A minibinder against bacterial acylphosphatase

An arginine projects from the start of a helix in bacterial acylphosphatase, just past a short loop of glycines and valine, and the site for this 63-residue minibinder spreads around it. The structures and binding effects described here are computed predictions, plausible as estimates but never measured.

Target sequence: MNLHRKILVRGRVQGVGFRDATWRKAMELGILGSVRNLDDGRVEILASAKSELMEQFENWCRNGPPHARVDQIQISESSSVDFLEFRVEY

Starting binder sequence: DYKAEAKYLIERDPEAAEELIRFLYREYRANRNNEAAFGYYASALDYAEDLYYKRYRRNVRYR

Backbone model:
Amino acid sequence: MNLHRKILVRGRVQGVGFRDATWRKAMELGILGSVRNLDDGRVEILASAKSELMEQFENWCRNGPPHARVDQIQISESSSVDFLEFRVEY
Amino acid sequence: DYKAEAKYLIERDPEAAEELIRFLYREYRANRNNEAAFGYYASALDYAEDLYYKRYRRNVRYR
Repeated sequence: MNLHRKILVRGRVQGVGFRDATWRKAMELGILGSVRNLDDGRVEILASAKSELMEQFENWCRNGPPHARVDQIQISESSSVDFLEFRVEY
Repeated sequence: DYKAEAKYLIERDPEAAEELIRFLYREYRANRNNEAAFGYYASALDYAEDLYYKRYRRNVRYR
């Protein structure tokens, strides 16, 4: 039923409120998962959602919040971990 | 410079560091339609949150 995706976002995506904006979008759509900054400058998002909501969420991630510049996004299947909420991780 | 202040407080006064981080979050939110101010506060907030977590292995609750 739920899809499980890992979304890797590259660009000017740290220090621009990306994690908070992702959390807010996930709350809007009902996405479960997490978001965190990686040491290599990327943002990692783990998401669980039904297909339709996942597509909306992934489309949002391609642009990010207004102050981000998303240069590249990589989406892959992730482990089927059951999340209870969407969390900002560190 | 809020990044310098955050670094100073995180090393010396974690309660004051938490208050600074909450202040930065409020300003980041309040200024989301002012590009220069938003970038300034968002950058400082990201820095302070990450440093606080690395130091204490916990985050400041404001969500």

That arginine is the target's Arg19. In the starting model, Asp46, Glu49 and Asp50 on the binder's third helix form salt bridges with it, and the same helix reaches the target's Val16 and His67 at one end and Tyr90 at the other. The binder's second helix faces the target's Asp20 and Arg24, while its tail lies across Trp23, Val88 and Tyr90 of the target. Each mutant is made from, and compared with, the best design so far, called the template.

1. The F38Q, Y53Q mutant's predicted engagement with the target fades sharply. In the template's third helix, Phe38 rests against the target's Val16 and His67, and Tyr53 against the target's Tyr90. The mutant cannot be placed on the target reliably. Trading two rings for flexible polar side chains probably removes packing at both ends of the helix, though their shares in the loss cannot be separated. The template is unchanged.

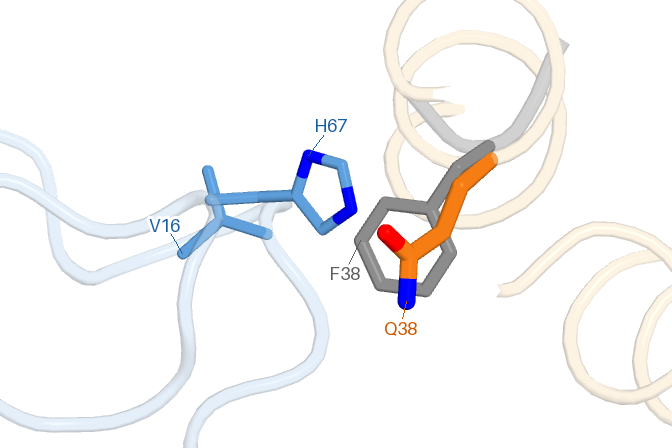
F38Q, with the mutant laid onto the template's pose, showing the old side chain in gray, the new one in orange, and target residues Val16 and His67 in blue. Only one of the repeated predictions is pictured each time, with dashes for its possible hydrogen bonds; only those that persist from model to model count as bonds in the text.

2. Introducing D50I into the binder greatly decreases its predicted affinity. Asp50, in the third helix, forms a salt bridge with the target's Arg19. Isoleucine cannot pair with that charge, and the model finds no convincing binding mode for the mutant. The size of the loss from one substitution suggests that this acid matters even with two others nearby. Asp50 stays.

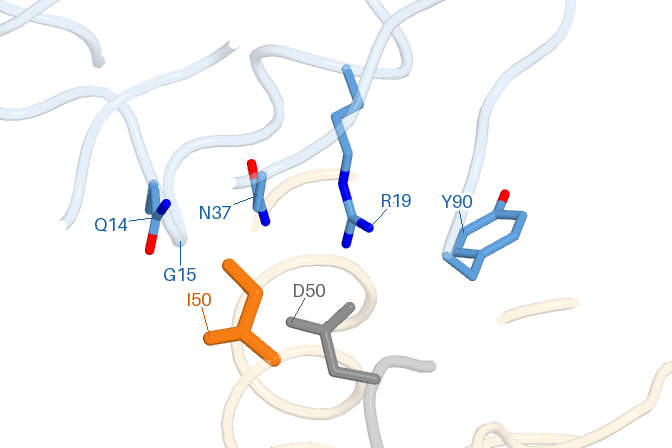
D50I among target residues Gln14, Gly15, Arg19, Asn37 and Tyr90.

3. Carrying F38Y, the modelled complex appears about as stable as the template's. Tyrosine keeps the ring contact with the target's His67, and exchanges packing against the target's Val16 for a hydrogen bond to that residue's backbone. The two interactions may be of similar value. Either ring seems acceptable here, and the template keeps Phe38.

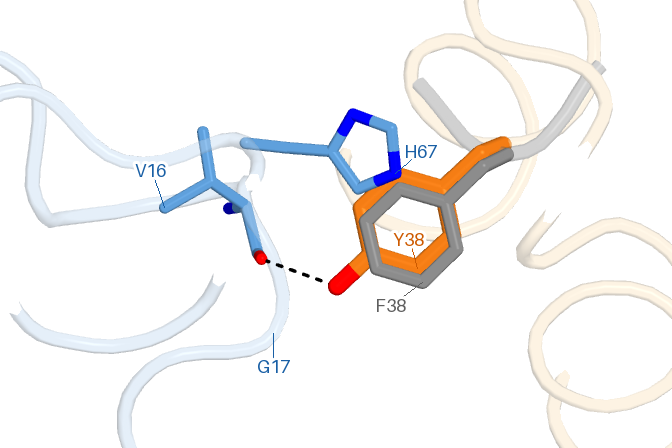
F38Y beside target residues Val16, Gly17 and His67.

4. With N59R, engagement with the target is predicted to weaken. Asn59, in the binder's tail, leans on the target's Tyr90, whereas the arginine mutant's placement is too uncertain to assign contacts. A long, charged side chain may be hard to accommodate where the tail meets this ring. The substitution is dropped.

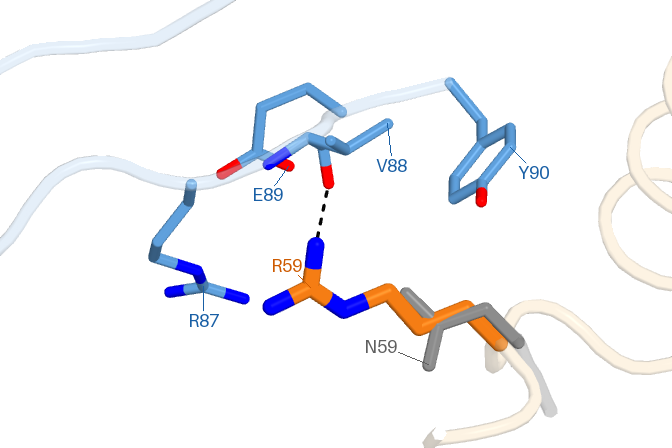
N59R near target residues Arg87, Val88, Glu89 and Tyr90.

5. Introducing N59P increases the binder's computed affinity. Proline touches the target's Tyr90 just as asparagine does, so the gain involves no new partner. Its compact ring often sits well against aromatic side chains, and it restricts the backbone, which may hold the tail in a suitable shape. N59P enters the template.

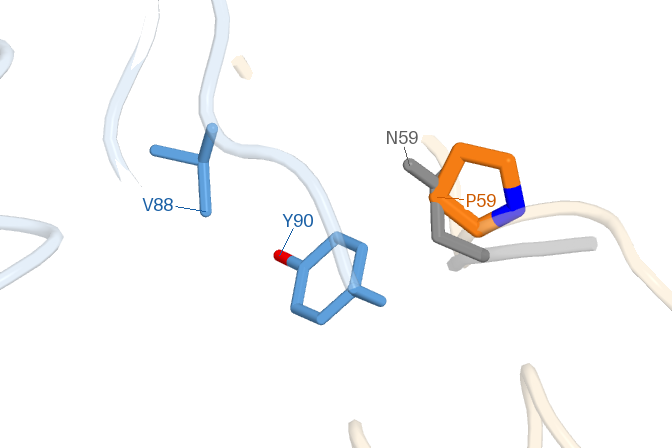
N59P with target residues Val88 and Tyr90.

6. With G39L, the predicted complex appears more stable than the template's. Gly39, in the binder's third helix, only grazes the target's Gly15, while leucine reaches the target's Val16. The added side chain probably buries nonpolar surface on that loop, and leucine also favors a helix more than glycine does. G39L is carried forward alongside N59P.

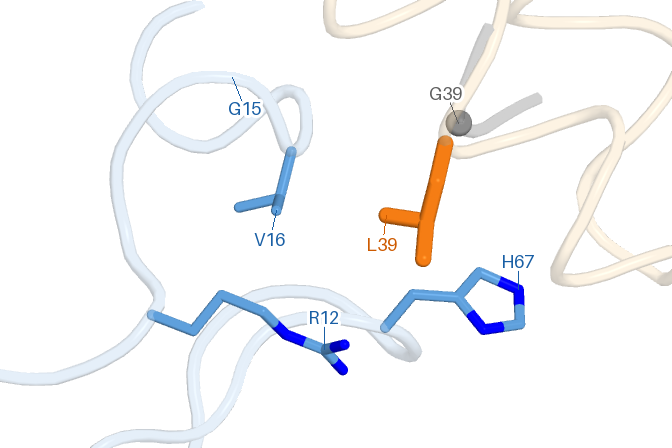
G39L facing target residues Arg12, Gly15, Val16 and His67.

7. The A42M, E49L mutant is expected to engage the target far more weakly. Both positions lie in the binder's third helix, where Ala42 meets the target's Val16 and Glu49 the target's Tyr90. No dependable arrangement emerges for the mutant. Methionine may crowd a space that fits alanine, and leucine removes a negative charge near the target's Arg19, but either or both could be responsible. Neither is kept.

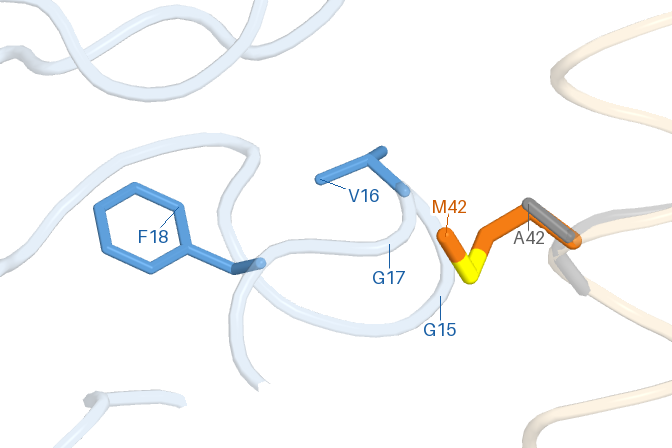
A42M, with the mutant laid onto the template's pose, beside target residues Gly15, Val16, Gly17 and Phe18.

8. Introducing P59L lowers predicted affinity by a wide margin. Leucine in the binder's tail still lies against the target's Tyr90, so the contacts alone do not explain the loss. Taken with the asparagine and arginine results, it suggests that this position rewards proline's compact shape or backbone restraint more than nonpolar character as such. Pro59 remains.

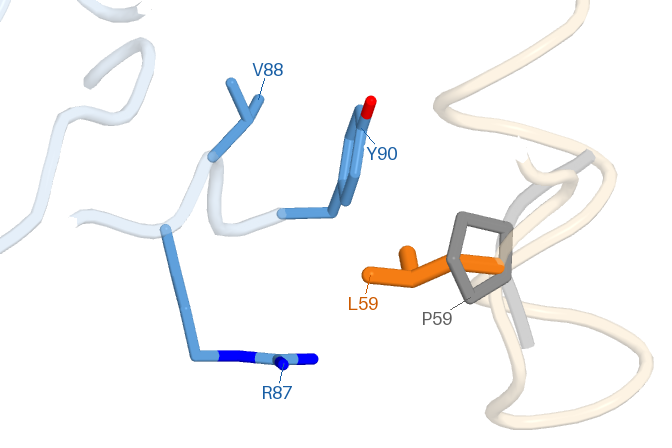
P59L next to target residues Arg87, Val88 and Tyr90.

9. Carrying Y25Q, the computed complex appears less stable than the template's. Tyr25, in the binder's second helix, lies against the target's Asp20 and hydrogen bonds to both it and the neighboring Arg24. Glutamine makes no lasting contact. The binder's Arg29 also loses its packing against the target's Arg24, and the binder's Arg63 loses its salt bridge to the target's Asp20 and its contact with Trp23. The tyrosine may therefore help organize this patch, and it is retained.

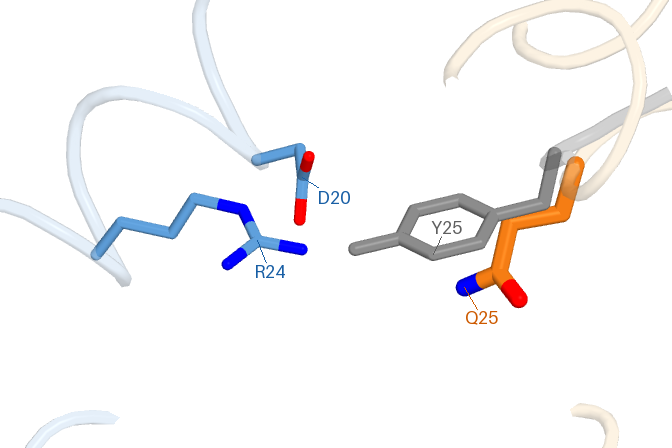
Y25Q opposite target residues Asp20 and Arg24.

10. The R32V mutant's engagement with the target is predicted to intensify. Position 32 lies in the loop between the binder's second and third helices, and both residues make a backbone hydrogen bond with the target's His67. Valine also nestles against the target's Pro66, a nonpolar match that plausibly explains the gain. The mutant comes out ahead even though the binder's Tyr25 loses its hydrogen bond to the target's Arg24. R32V joins the template.

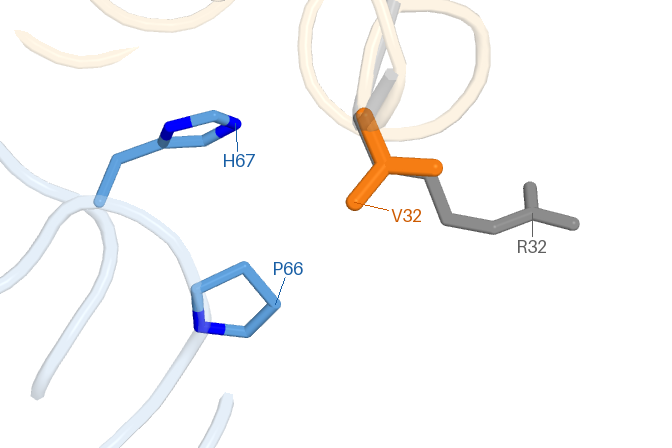
R32V alongside target residues Pro66 and His67.

11. Introducing E11D leaves the expected affinity essentially unchanged. Position 11 is in the binder's first helix, and neither acid makes a persistent contact with the target. Shortening the side chain while keeping its charge presumably alters little that the interface depends on. The template keeps Glu11.

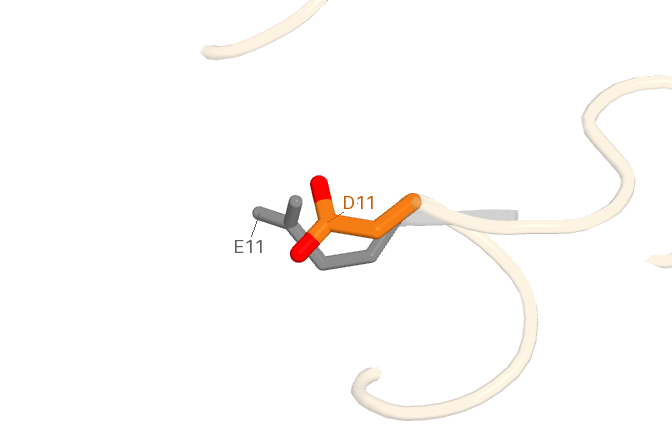
E11D, with no target residue close enough to be drawn.

12. With Y28L, the modelled complex looks less stable than the template's. Tyr28, in the binder's second helix, covers the target's Gly17 and Asp20, hydrogen bonding to the backbone of the first and also to the second. Leucine retains only the packing against Asp20, and the binder shifts. Its Lys3, Arg29 and Val32 find new contacts with the target's Gly15, Trp23 and Arg24, respectively, while its Tyr25 leaves the target's Asp20. The ring and hydroxyl of Tyr28 probably help set the binder's position, and it stays.

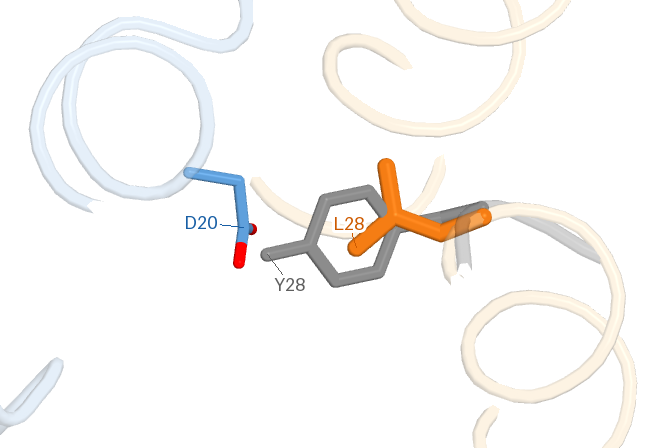
Y28L, with the template laid onto the mutant's pose, beside target residue Asp20.

13. The I21L, R61F mutant is predicted to engage the target more strongly. Position 21 is in the binder's second helix and position 61 in its tail, and neither touches the target consistently before or after. Elsewhere, the binder's Asp46 gains a hydrogen bond to the target's Asn37, and the binder's Tyr28 loses its bond to the backbone of the target's Gly17. These contacts do not clearly explain the gain, which may be indirect and cannot be assigned to either substitution. Both enter the template.

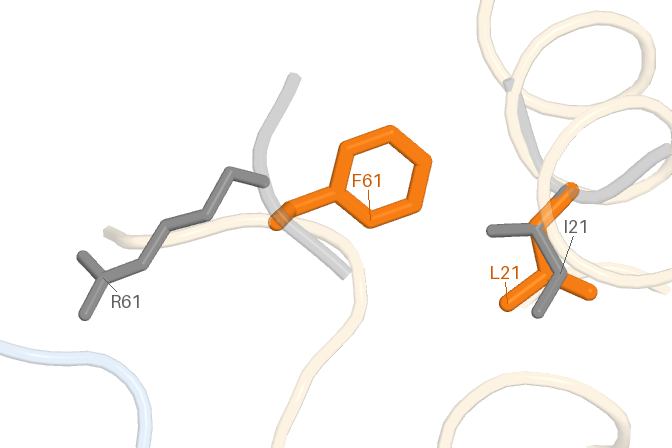
R61F and I21L, with no target residue near enough to be shown.

14. Introducing Y25K and R29E leaves computed affinity about where it was. In the template's second helix, Tyr25 hydrogen bonds to the target's Asp20, while Arg29 lies against the like-charged Arg24 of the target. In the mutant, Glu29 forms a salt bridge with Arg24 but sits near the negative Asp20, and Lys25 gives up the tyrosine's contacts and approaches the positive Arg24. The new attraction may simply offset these costs. The pair is not adopted.

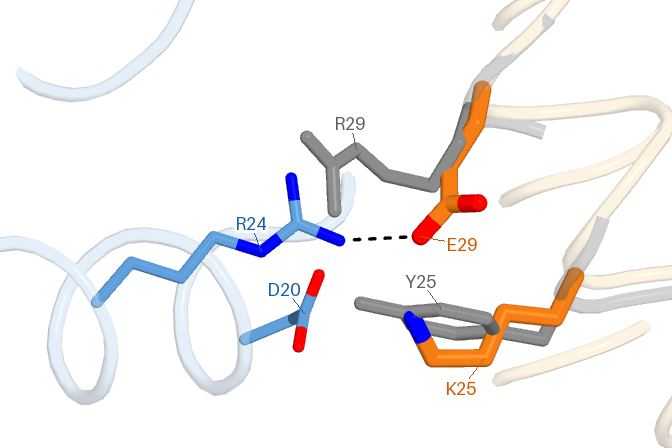
R29E and Y25K across from target residues Asp20 and Arg24.

15. Carrying L39W and R63S, the predicted complex appears far less stable than the template's. The binder's Leu39 fits against the target's Val16 and His67. Its terminal Arg63 spans the target's Asp20, Trp23 and Val88, with a salt bridge to Asp20 and a hydrogen bond to Tyr90. Serine keeps none of this, and the tryptophan meets the target's Gly17, Ala21, Pro65 and Pro66 as the binder moves. The binder's Tyr28, Arg29 and Val32 now touch the target's Trp23, and its Tyr25 parts from the target's Asp20. Excess bulk, a released tail or both could drive the change, and the template stands.

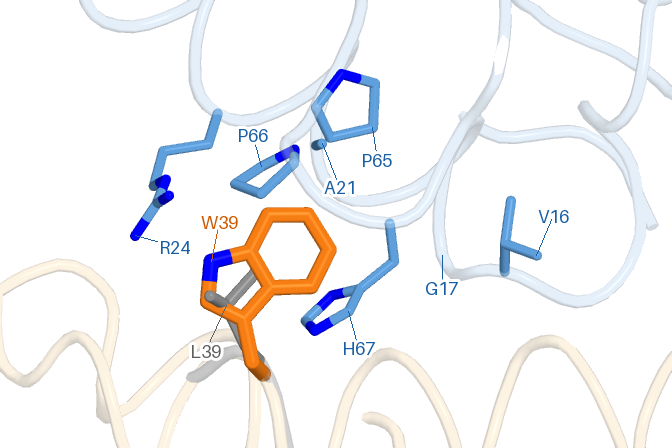
L39W, with the template laid onto the mutant's pose, among target residues including Val16, Gly17, Ala21, Pro65, Pro66 and His67.

16. The F38M, R63M mutant's modelled engagement with the target fades. In the third helix, Met38 still touches the target's His67, but in the tail Met63 holds none of the arginine's contacts. The binder's Val32 also loses the target's Pro66, while the binder's Tyr25 regains its hydrogen bond to the target's Arg24. Losing the terminal arginine's charge and hydrogen bonding is a plausible cause, although no mutant tests that alone. Neither substitution is carried forward.

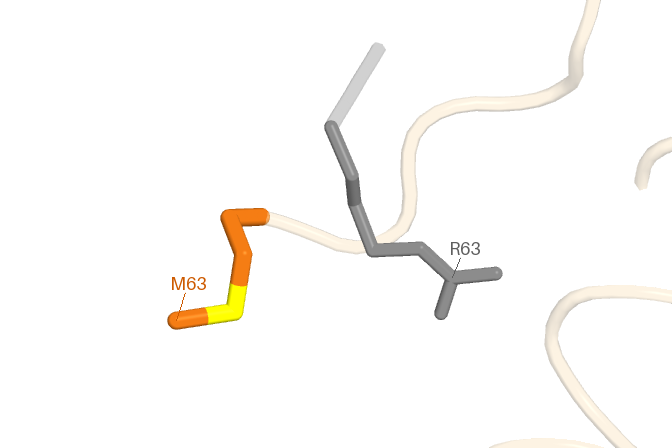
R63M, with the template laid onto the mutant's pose and no target residue close enough to be drawn.

The best design overall is mutant 13, which differs from the start by I21L, R32V, G39L, N59P and R61F. It is predicted to bind far better than the starting design, and its interface is modelled with confidence.

Final binder sequence: DYKAEAKYLIERDPEAAEELLRFLYREYRANVNNEAAFLYYASALDYAEDLYYKRYRRPVFYR

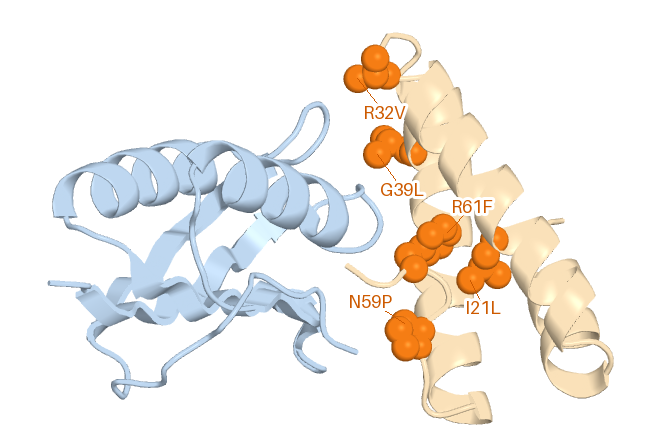
The whole final complex, with the target in pale blue, the binder in pale orange and the side chains that differ from the start as orange spheres.

The predictions favor a binder that meets the target's Arg19 with acids at positions 46 and 50, with Asp46 also hydrogen bonding to the target's Gly15 backbone and Asn37. Around the target's Val16, Pro66 and His67, they favor nonpolar side chains: valine at binder position 32, leucine at 39, alanine at 42, and a phenylalanine or tyrosine ring at 38. The binder's Glu35 adds a salt bridge to the target's Arg12, and its Ser43 a backbone hydrogen bond to the target's Gly15, although these two and Asp46 are untested by substitution.

At the target's Asp20, the models favor tyrosines at binder positions 25 and 28, with the Lys25 and Glu29 pair a roughly equal alternative to Tyr25 and Arg29. The target's Tyr90 is best served by proline at binder position 59, accompanied by the binder's Glu49, Tyr53 and Arg63, the last of which also reaches back to the target's Asp20. Away from direct contact, the binder's Leu21 and Phe61 are favored as a pair.

The predictions argue against a nonpolar replacement for the binder's Asp50, glutamine at 25, leucine at 28, and arginine or leucine at 59. On the weaker evidence of paired substitutions, they also discourage extra bulk at 39 or 42, leucine at 49, removing the rings at 38 and 53, and giving up the arginine at 63.